# Side chains at the interface of a minibinder and the SPATA13 PH domain

The target is the PH domain of human Spermatogenesis-associated protein 13.

Target sequence: ELIHSGELTKITKQGKSQQRTFFLFDHQLVSCKKDLLRRDMLYYKGRLDMDEMELVDLGDGRDKDCNLSVKNAFKLVSRTTDEVYLFCAKKQEDKARWLQACADERR

Starting binder sequence: SQAARDRRIIRLARRIFRRILRSKLSPVEKLLALRRLIIRLASSRSKRVNRLADRLNRMANRRFGLPQHSDWDPGAAAPDD

Structure prediction before any mutation:
């Protein structure tokens, strides 16, 4: 079941910003990219197993994992690989909704 | 059983995938149909069905000459799409 969806910026390990549309389902976070020609069409870019993720709320400022200043950010950290996935919302309200949605999925 | 249901879903999804590719749809219409199929498979509770979504996505990207990189593959540098 779909819990929440919206746009977030994914920050890569190299510090690049990539705009994505995310869908949070029961135990899956699905990443999609909007098509340049057909804005109503989405590319599937991958998924994360939320059962394996630890949610980490971040304060604004310098992040050591990506060595960049971030705002409205949070991380998902894999319990099995220790891989860190960094996301930034456009507004603090958007971040708060994502944190709440992740908490709801955890129940 | 759940395993039997998964196997049936996987067989059906592969059949649908091939039917879309062989159809007379335009390349854009084919991509739309394939992406809808793939996202539906990715949304499943079944891990086995989710892995099929990943495989079919790679196959579709290869067929249409699109980048192969997933957002979250280890070692997949994040080239702009």
């Amino acid at each position: 079941e779909l819990i929440h969806s919206g746009e977030l910026t994914k920050i890569t390990k190299q510090g690049k910003s990539q705009q994505r549309t995310f869908f949070l389902f029961d135990h899956q976070l699905v990443s999609c990219k909007k098509d340049l020609l057909r804005r109503d069409m989405l590319y599937y870019k991958g998924r994360l197993d939320m059962d394996e993720m630890e949610l980490v709320d971040l304060g604004d400022g310098r992040d050591k994992d990506c060595n960049l200043s971030v705002k409205n950010a949070f991380k998902l950290v894999s319990r099995t690989t220790d891989e860190v996935y960094l996301f930034c919302a456009k507004k603090q309200e958007d971040k708060a909704r994502w944190l709440q949605a992740c908490a709801d999925e955890r129940r | 059983s759940q395993a039997a249901r998964d196997r049936r879903i996987i067989r059906l999804a592969r059949r649908i995938f091939r039917r879309i590719l062989r159809s007379k749809l335009s390349p854009v219409e084919k991509l739309l149909a394939l992406r809808r199929l793939i996202i539906r498979l990715a949304s499943s509770r079944s891990k086995r069905v989710n892995r099929l979504a990943d495989r079919l996505n790679r196959m579709a990207n290869r067929r249409f000459g699109l980048p192969q990189h997933s957002d979250w593959d280890p070692g997949a540098a994040a080239p702009d799409d």

All structures and binding effects described here are computed, not measured.

## The binder's tail loop and helix 2

What does W72F, in the binder's tail loop, do to the strength of the complex? It is predicted to strengthen it. Trp72 lies against target Lys10, Phe22, Ser31, Gly46, Arg47, Leu48, Tyr85 and Phe87, and Phe72 keeps all but Phe22 and Phe87. The smaller ring may fit more comfortably despite touching less. This candidate becomes the current lead.

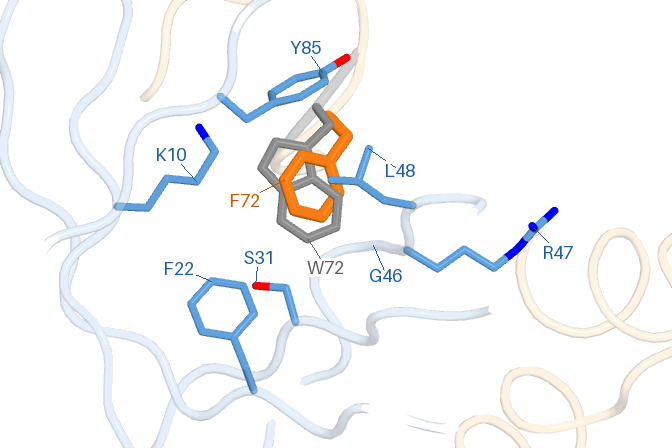
W72F, with the old side chain gray, the new one orange, and target Lys10, Phe22, Ser31, Gly46, Arg47, Leu48 and Tyr85 blue. Throughout, dashed lines are the polar contacts of just the one model drawn; some don't hold up in repeat predictions, and the text doesn't count them.

Is L32R, on helix 2, a good idea or a bad idea for binding? A good idea: predicted affinity rises sharply. Leu32 only grazes target Asp40, whereas Arg32 forms a salt bridge with it and rests against target Met41. A positive side chain probably suits this acidic neighbor better than a hydrocarbon does. The edit is carried forward.

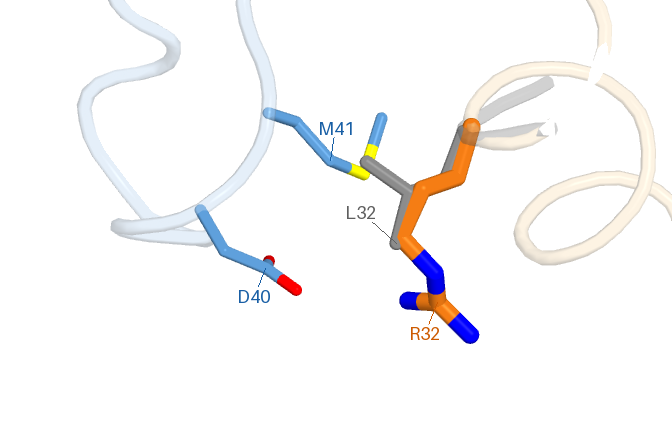
L32R beside target Asp40 and Met41.

Does S43G, at the end of helix 2, make this a weaker binder? No, the prediction is for a stronger one. Ser43 presses on target Phe25, while Gly43 merely brushes that area, and neighboring binder Ala42 now reaches target Val30. Removing the side chain may let the helix settle closer. The edit joins the current lead.

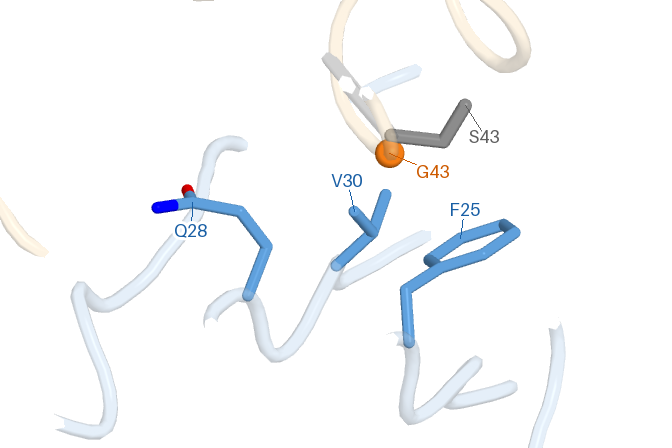
S43G near target Phe25, Gln28 and Val30.

## Along the target's strands

How does D71K, in the tail loop, affect the strength of the complex? It greatly weakens the modelled complex. Asp71 makes a salt bridge with target Arg20 and hydrogen bonds with target Ser31 and the Lys45 backbone. Lys71 finds no lasting partner, and the binder shifts position. Repulsion from target Lys10, Arg20 and Lys45 is a likely cause. Asp71 stays.

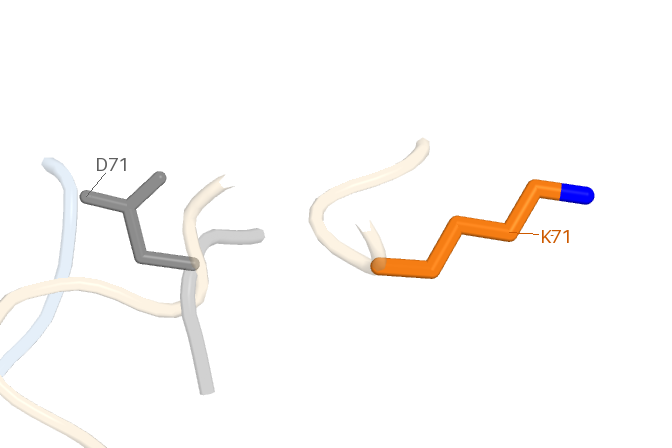
D71K, with the old binder laid onto the new pose and no target residue close enough to draw.

Is A42M, on helix 2, good or bad for binding? Bad: predicted binding drops steeply. Like Ala42, Met42 touches target Val30 and Tyr44, and its backbone adds a hydrogen bond to target Gln28. However, binder Ile38 loses target Tyr44 and binder Lys47 loses target Asp49, suggesting that the extra bulk disturbs its surroundings. The edit is dropped.

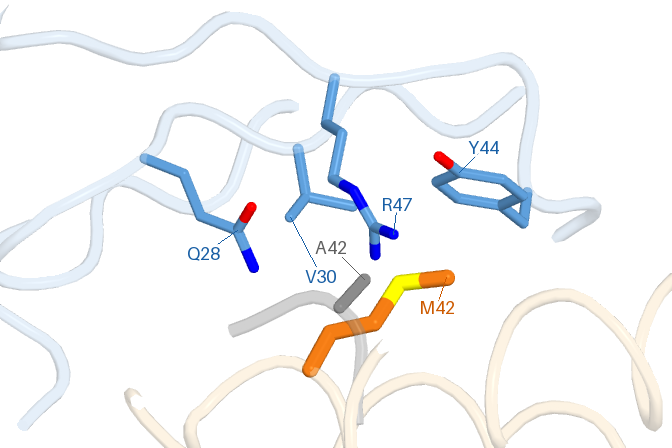
A42M among target Gln28, Val30, Tyr44 and Arg47.

Would P79Q, near the tail's tip, weaken the binder? No, the two are predicted to be about equivalent. Both residues hydrogen bond to target Gln18 through their backbone, which may explain why the side chain matters little. The current lead keeps Pro79.

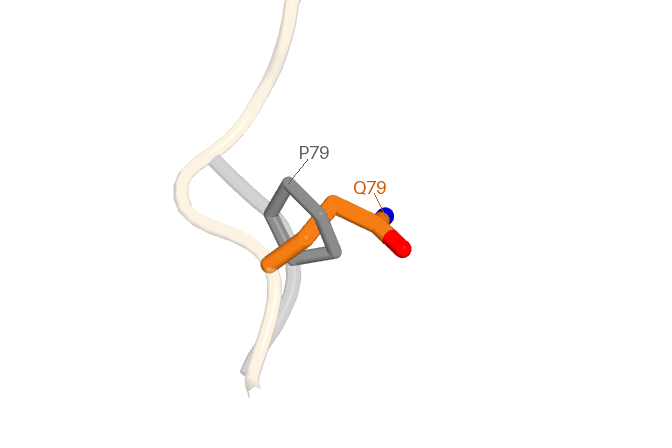
P79Q, with no target residue near enough to be shown.

What does F72Q, in the tail loop, do to the complex? It weakens it severely in the prediction. Phe72 nestles against target residues including Leu48 and Tyr85, but Gln72 holds no consistent contact and the binder moves. Since both tryptophan and phenylalanine occupy this site, it appears to need a hydrophobic ring that a polar amide cannot replace. Phe72 remains.

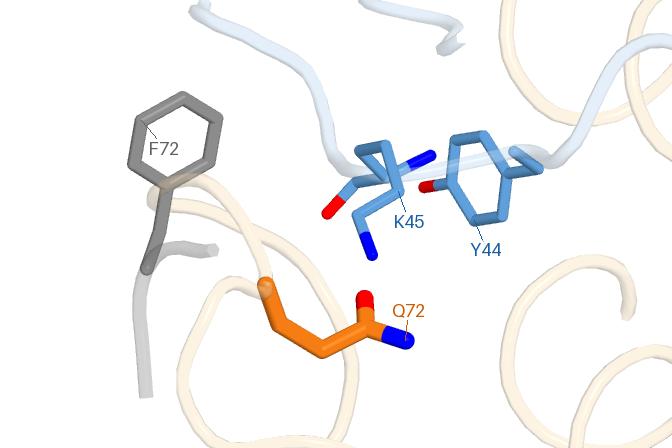
F72Q near target Tyr44 and Lys45, with the old binder superimposed on the new pose.

Is N57Y, on helix 3, a good or a bad move? A bad one, with far lower computed affinity. Both side chains lie against target Tyr44. With Tyr57, some contacts form elsewhere, but helix 2 loses those with target Val30, Arg38 and Asp40. The larger residue may alter how the helices sit. Asn57 is retained.

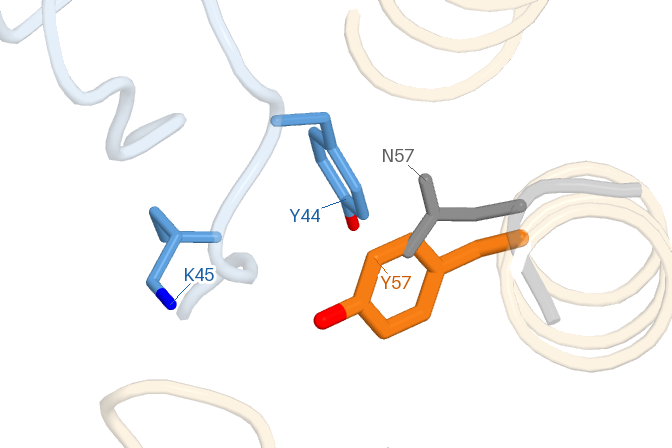
N57Y beside target Tyr44 and Lys45.

## Binder position 39 and the charged contacts

Does I39L, on helix 2, give a weaker binder? Yes, it is predicted to be weaker. Ile39 touches target Cys32 and Leu42, while Leu39 meets target Phe23 and Val30 instead. The two side chains are equal in size and both hydrophobic, so their branching probably makes the difference. The current lead is unchanged.

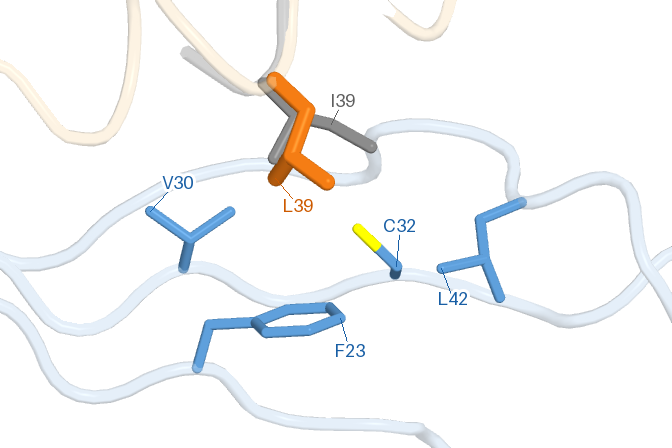
I39L among target Phe23, Val30, Cys32 and Leu42.

What happens to the strength of the complex with I39Y, at the same position? Its computed strength falls a long way. Tyr39 also gives up target Cys32 and Leu42, lying instead against target Phe23 and Phe25, and binder Arg45 loses target His27. The new aromatic neighbors apparently cannot make up for isoleucine's fit. Ile39 stays.

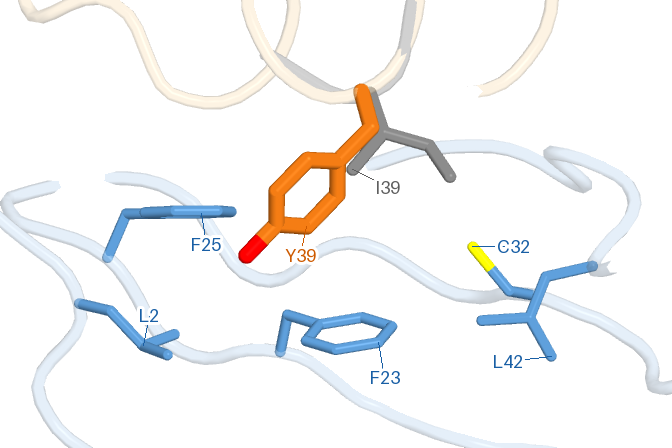
I39Y with target Leu2, Phe23, Phe25, Cys32 and Leu42.

Is D80S, near the tail's tip, a good idea or a bad one? Neither, really: predicted binding holds steady. Asp80 forms a salt bridge with target Lys16, which Ser80 scarcely reaches. A charge pair near a chain end may be too mobile or solvated to contribute much. The edit is not kept.

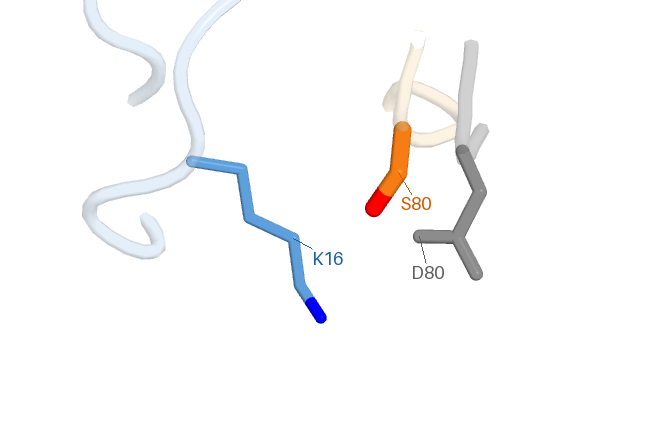
D80S beside target Lys16.

Might K47H, on helix 3, make the binder weaker? No, its expected affinity is much the same. Lys47 pairs with target Asp49, whereas the shorter, mostly neutral His47 makes only glancing contact. This salt bridge also seems dispensable. The current lead keeps Lys47.

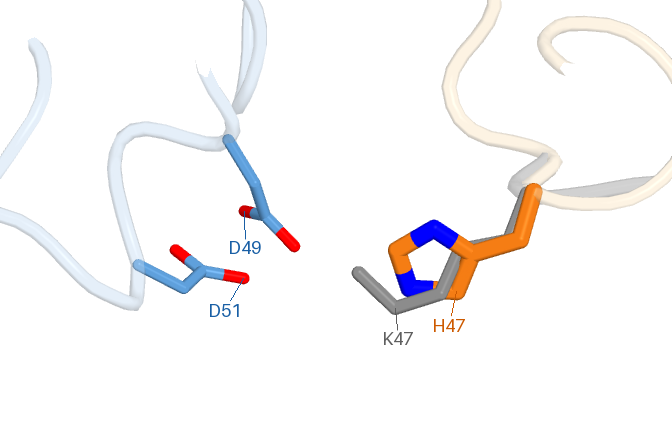
K47H near target Asp49 and Asp51.

## The helices facing target Tyr43 and Tyr44

What does A42W, on helix 2, do to binding strength? It is predicted to reduce it greatly. Trp42 keeps alanine's contacts with target Val30 and Tyr44, adding Arg47 and hydrogen bonds from its backbone to His27 and Gln28. Yet binder Arg35, Ile38 and Ile39 lose target Tyr43, Tyr44 and Cys32, respectively. As with methionine, bulk here seems to pry part of the helix away. Ala42 stays.

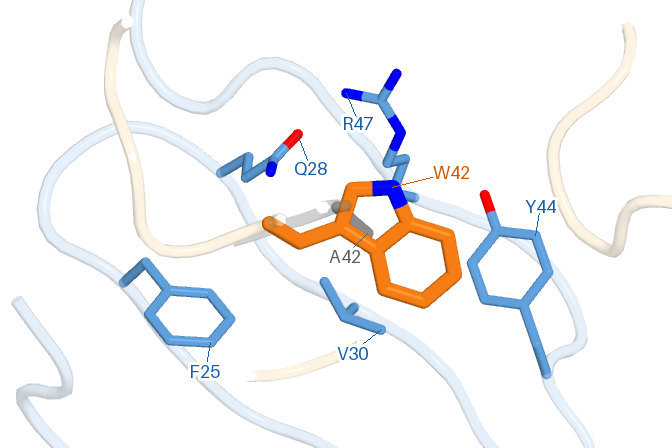
A42W among target Phe25, Gln28, Val30, Tyr44 and Arg47.

Is N57M, on helix 3, helpful or harmful? Harmful: modelled binding drops sharply. Met57 rests on target Tyr44 just as Asn57 does, and binder Ile39 loses touch with target Leu42. These small differences do not explain so large an effect. The candidate is set aside.

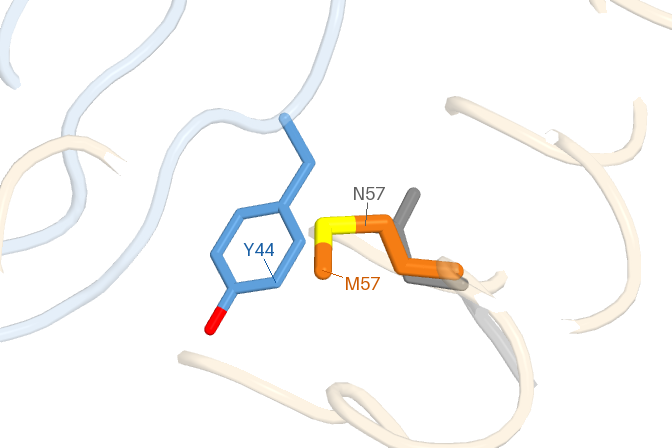
N57M beside target Tyr44.

Is the binder weaker with N57L, at the same position? Yes, it is predicted to be far weaker. Asn57 sits against target Tyr44, but the Leu57 candidate cannot be placed reliably on the target, so its contacts are uncertain. Leucine is close to asparagine in size, which hints that polarity or shape matters here as well as bulk. Asn57 remains.

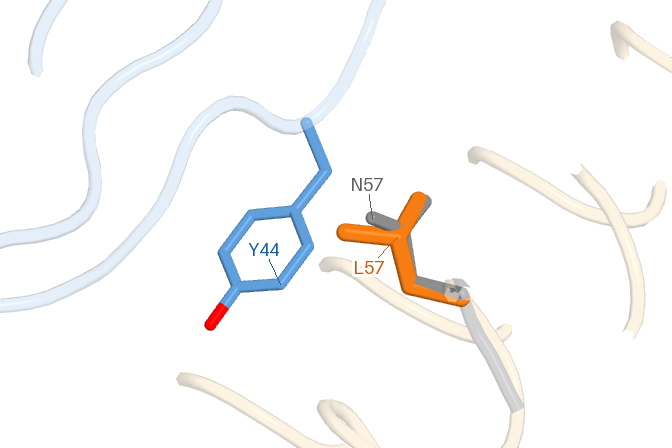
N57L with target Tyr44.

How does R35L, on helix 2, change the strength of the complex? It strengthens the predicted complex. Arg35 leans on target Tyr43 without forming a salt bridge to the target. Leu35 keeps that contact and adds target Met41, while binder Leu66 also meets Tyr43, although binder Ile39 loses target Leu42. A compact hydrophobic residue plausibly suits this nonpolar patch better. The edit is carried forward.

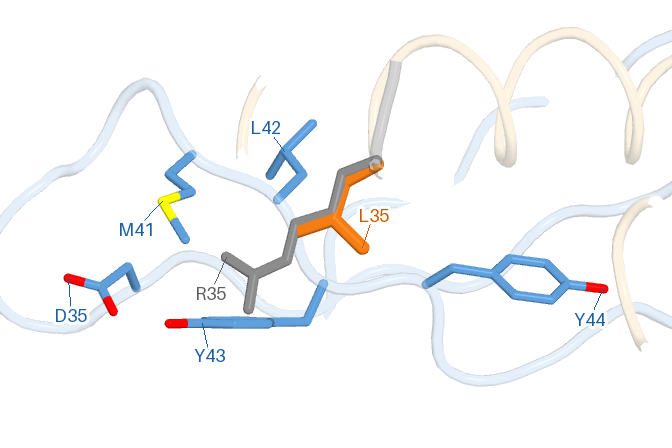
R35L among target Asp35, Met41, Leu42, Tyr43 and Tyr44.

## The whole interface

The best candidate overall combines W72F, L32R, S43G and R35L. It is predicted to bind far better than the starting design, and its interface is modelled with confidence.

Final binder sequence: SQAARDRRIIRLARRIFRRILRSKLSPVEKLRALLRLIIRLAGSRSKRVNRLADRLNRMANRRFGLPQHSDFDPGAAAPDD

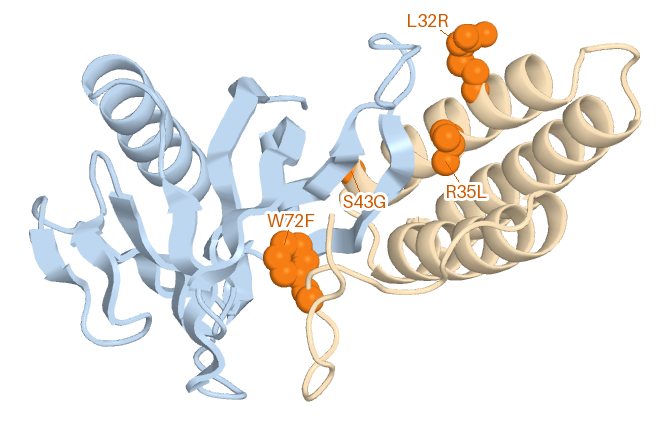
The final complex, with the target pale blue, the binder pale orange, and side chains that differ from the start as orange spheres.

In the binder's tail, the predictions favor an acidic Asp71 facing the basic patch around target Arg20, followed by an aromatic ring at 72, with phenylalanine preferred to tryptophan. On helix 2, they favor arginine at 32 to pair with target Asp40, leucine at 35 against target Met41 and Tyr43, and isoleucine at 39 against target Cys32. Very small residues fare best at 42 and 43, as does the compact, polar Asn57 beside target Tyr44.

Binder positions 47, 79 and 80 each tolerate the substitution tried. The predictions argue against a positive charge at 71, a polar replacement for the ring at 72, leucine or tyrosine at 39, bulk at 42, and larger or more hydrophobic side chains at 57.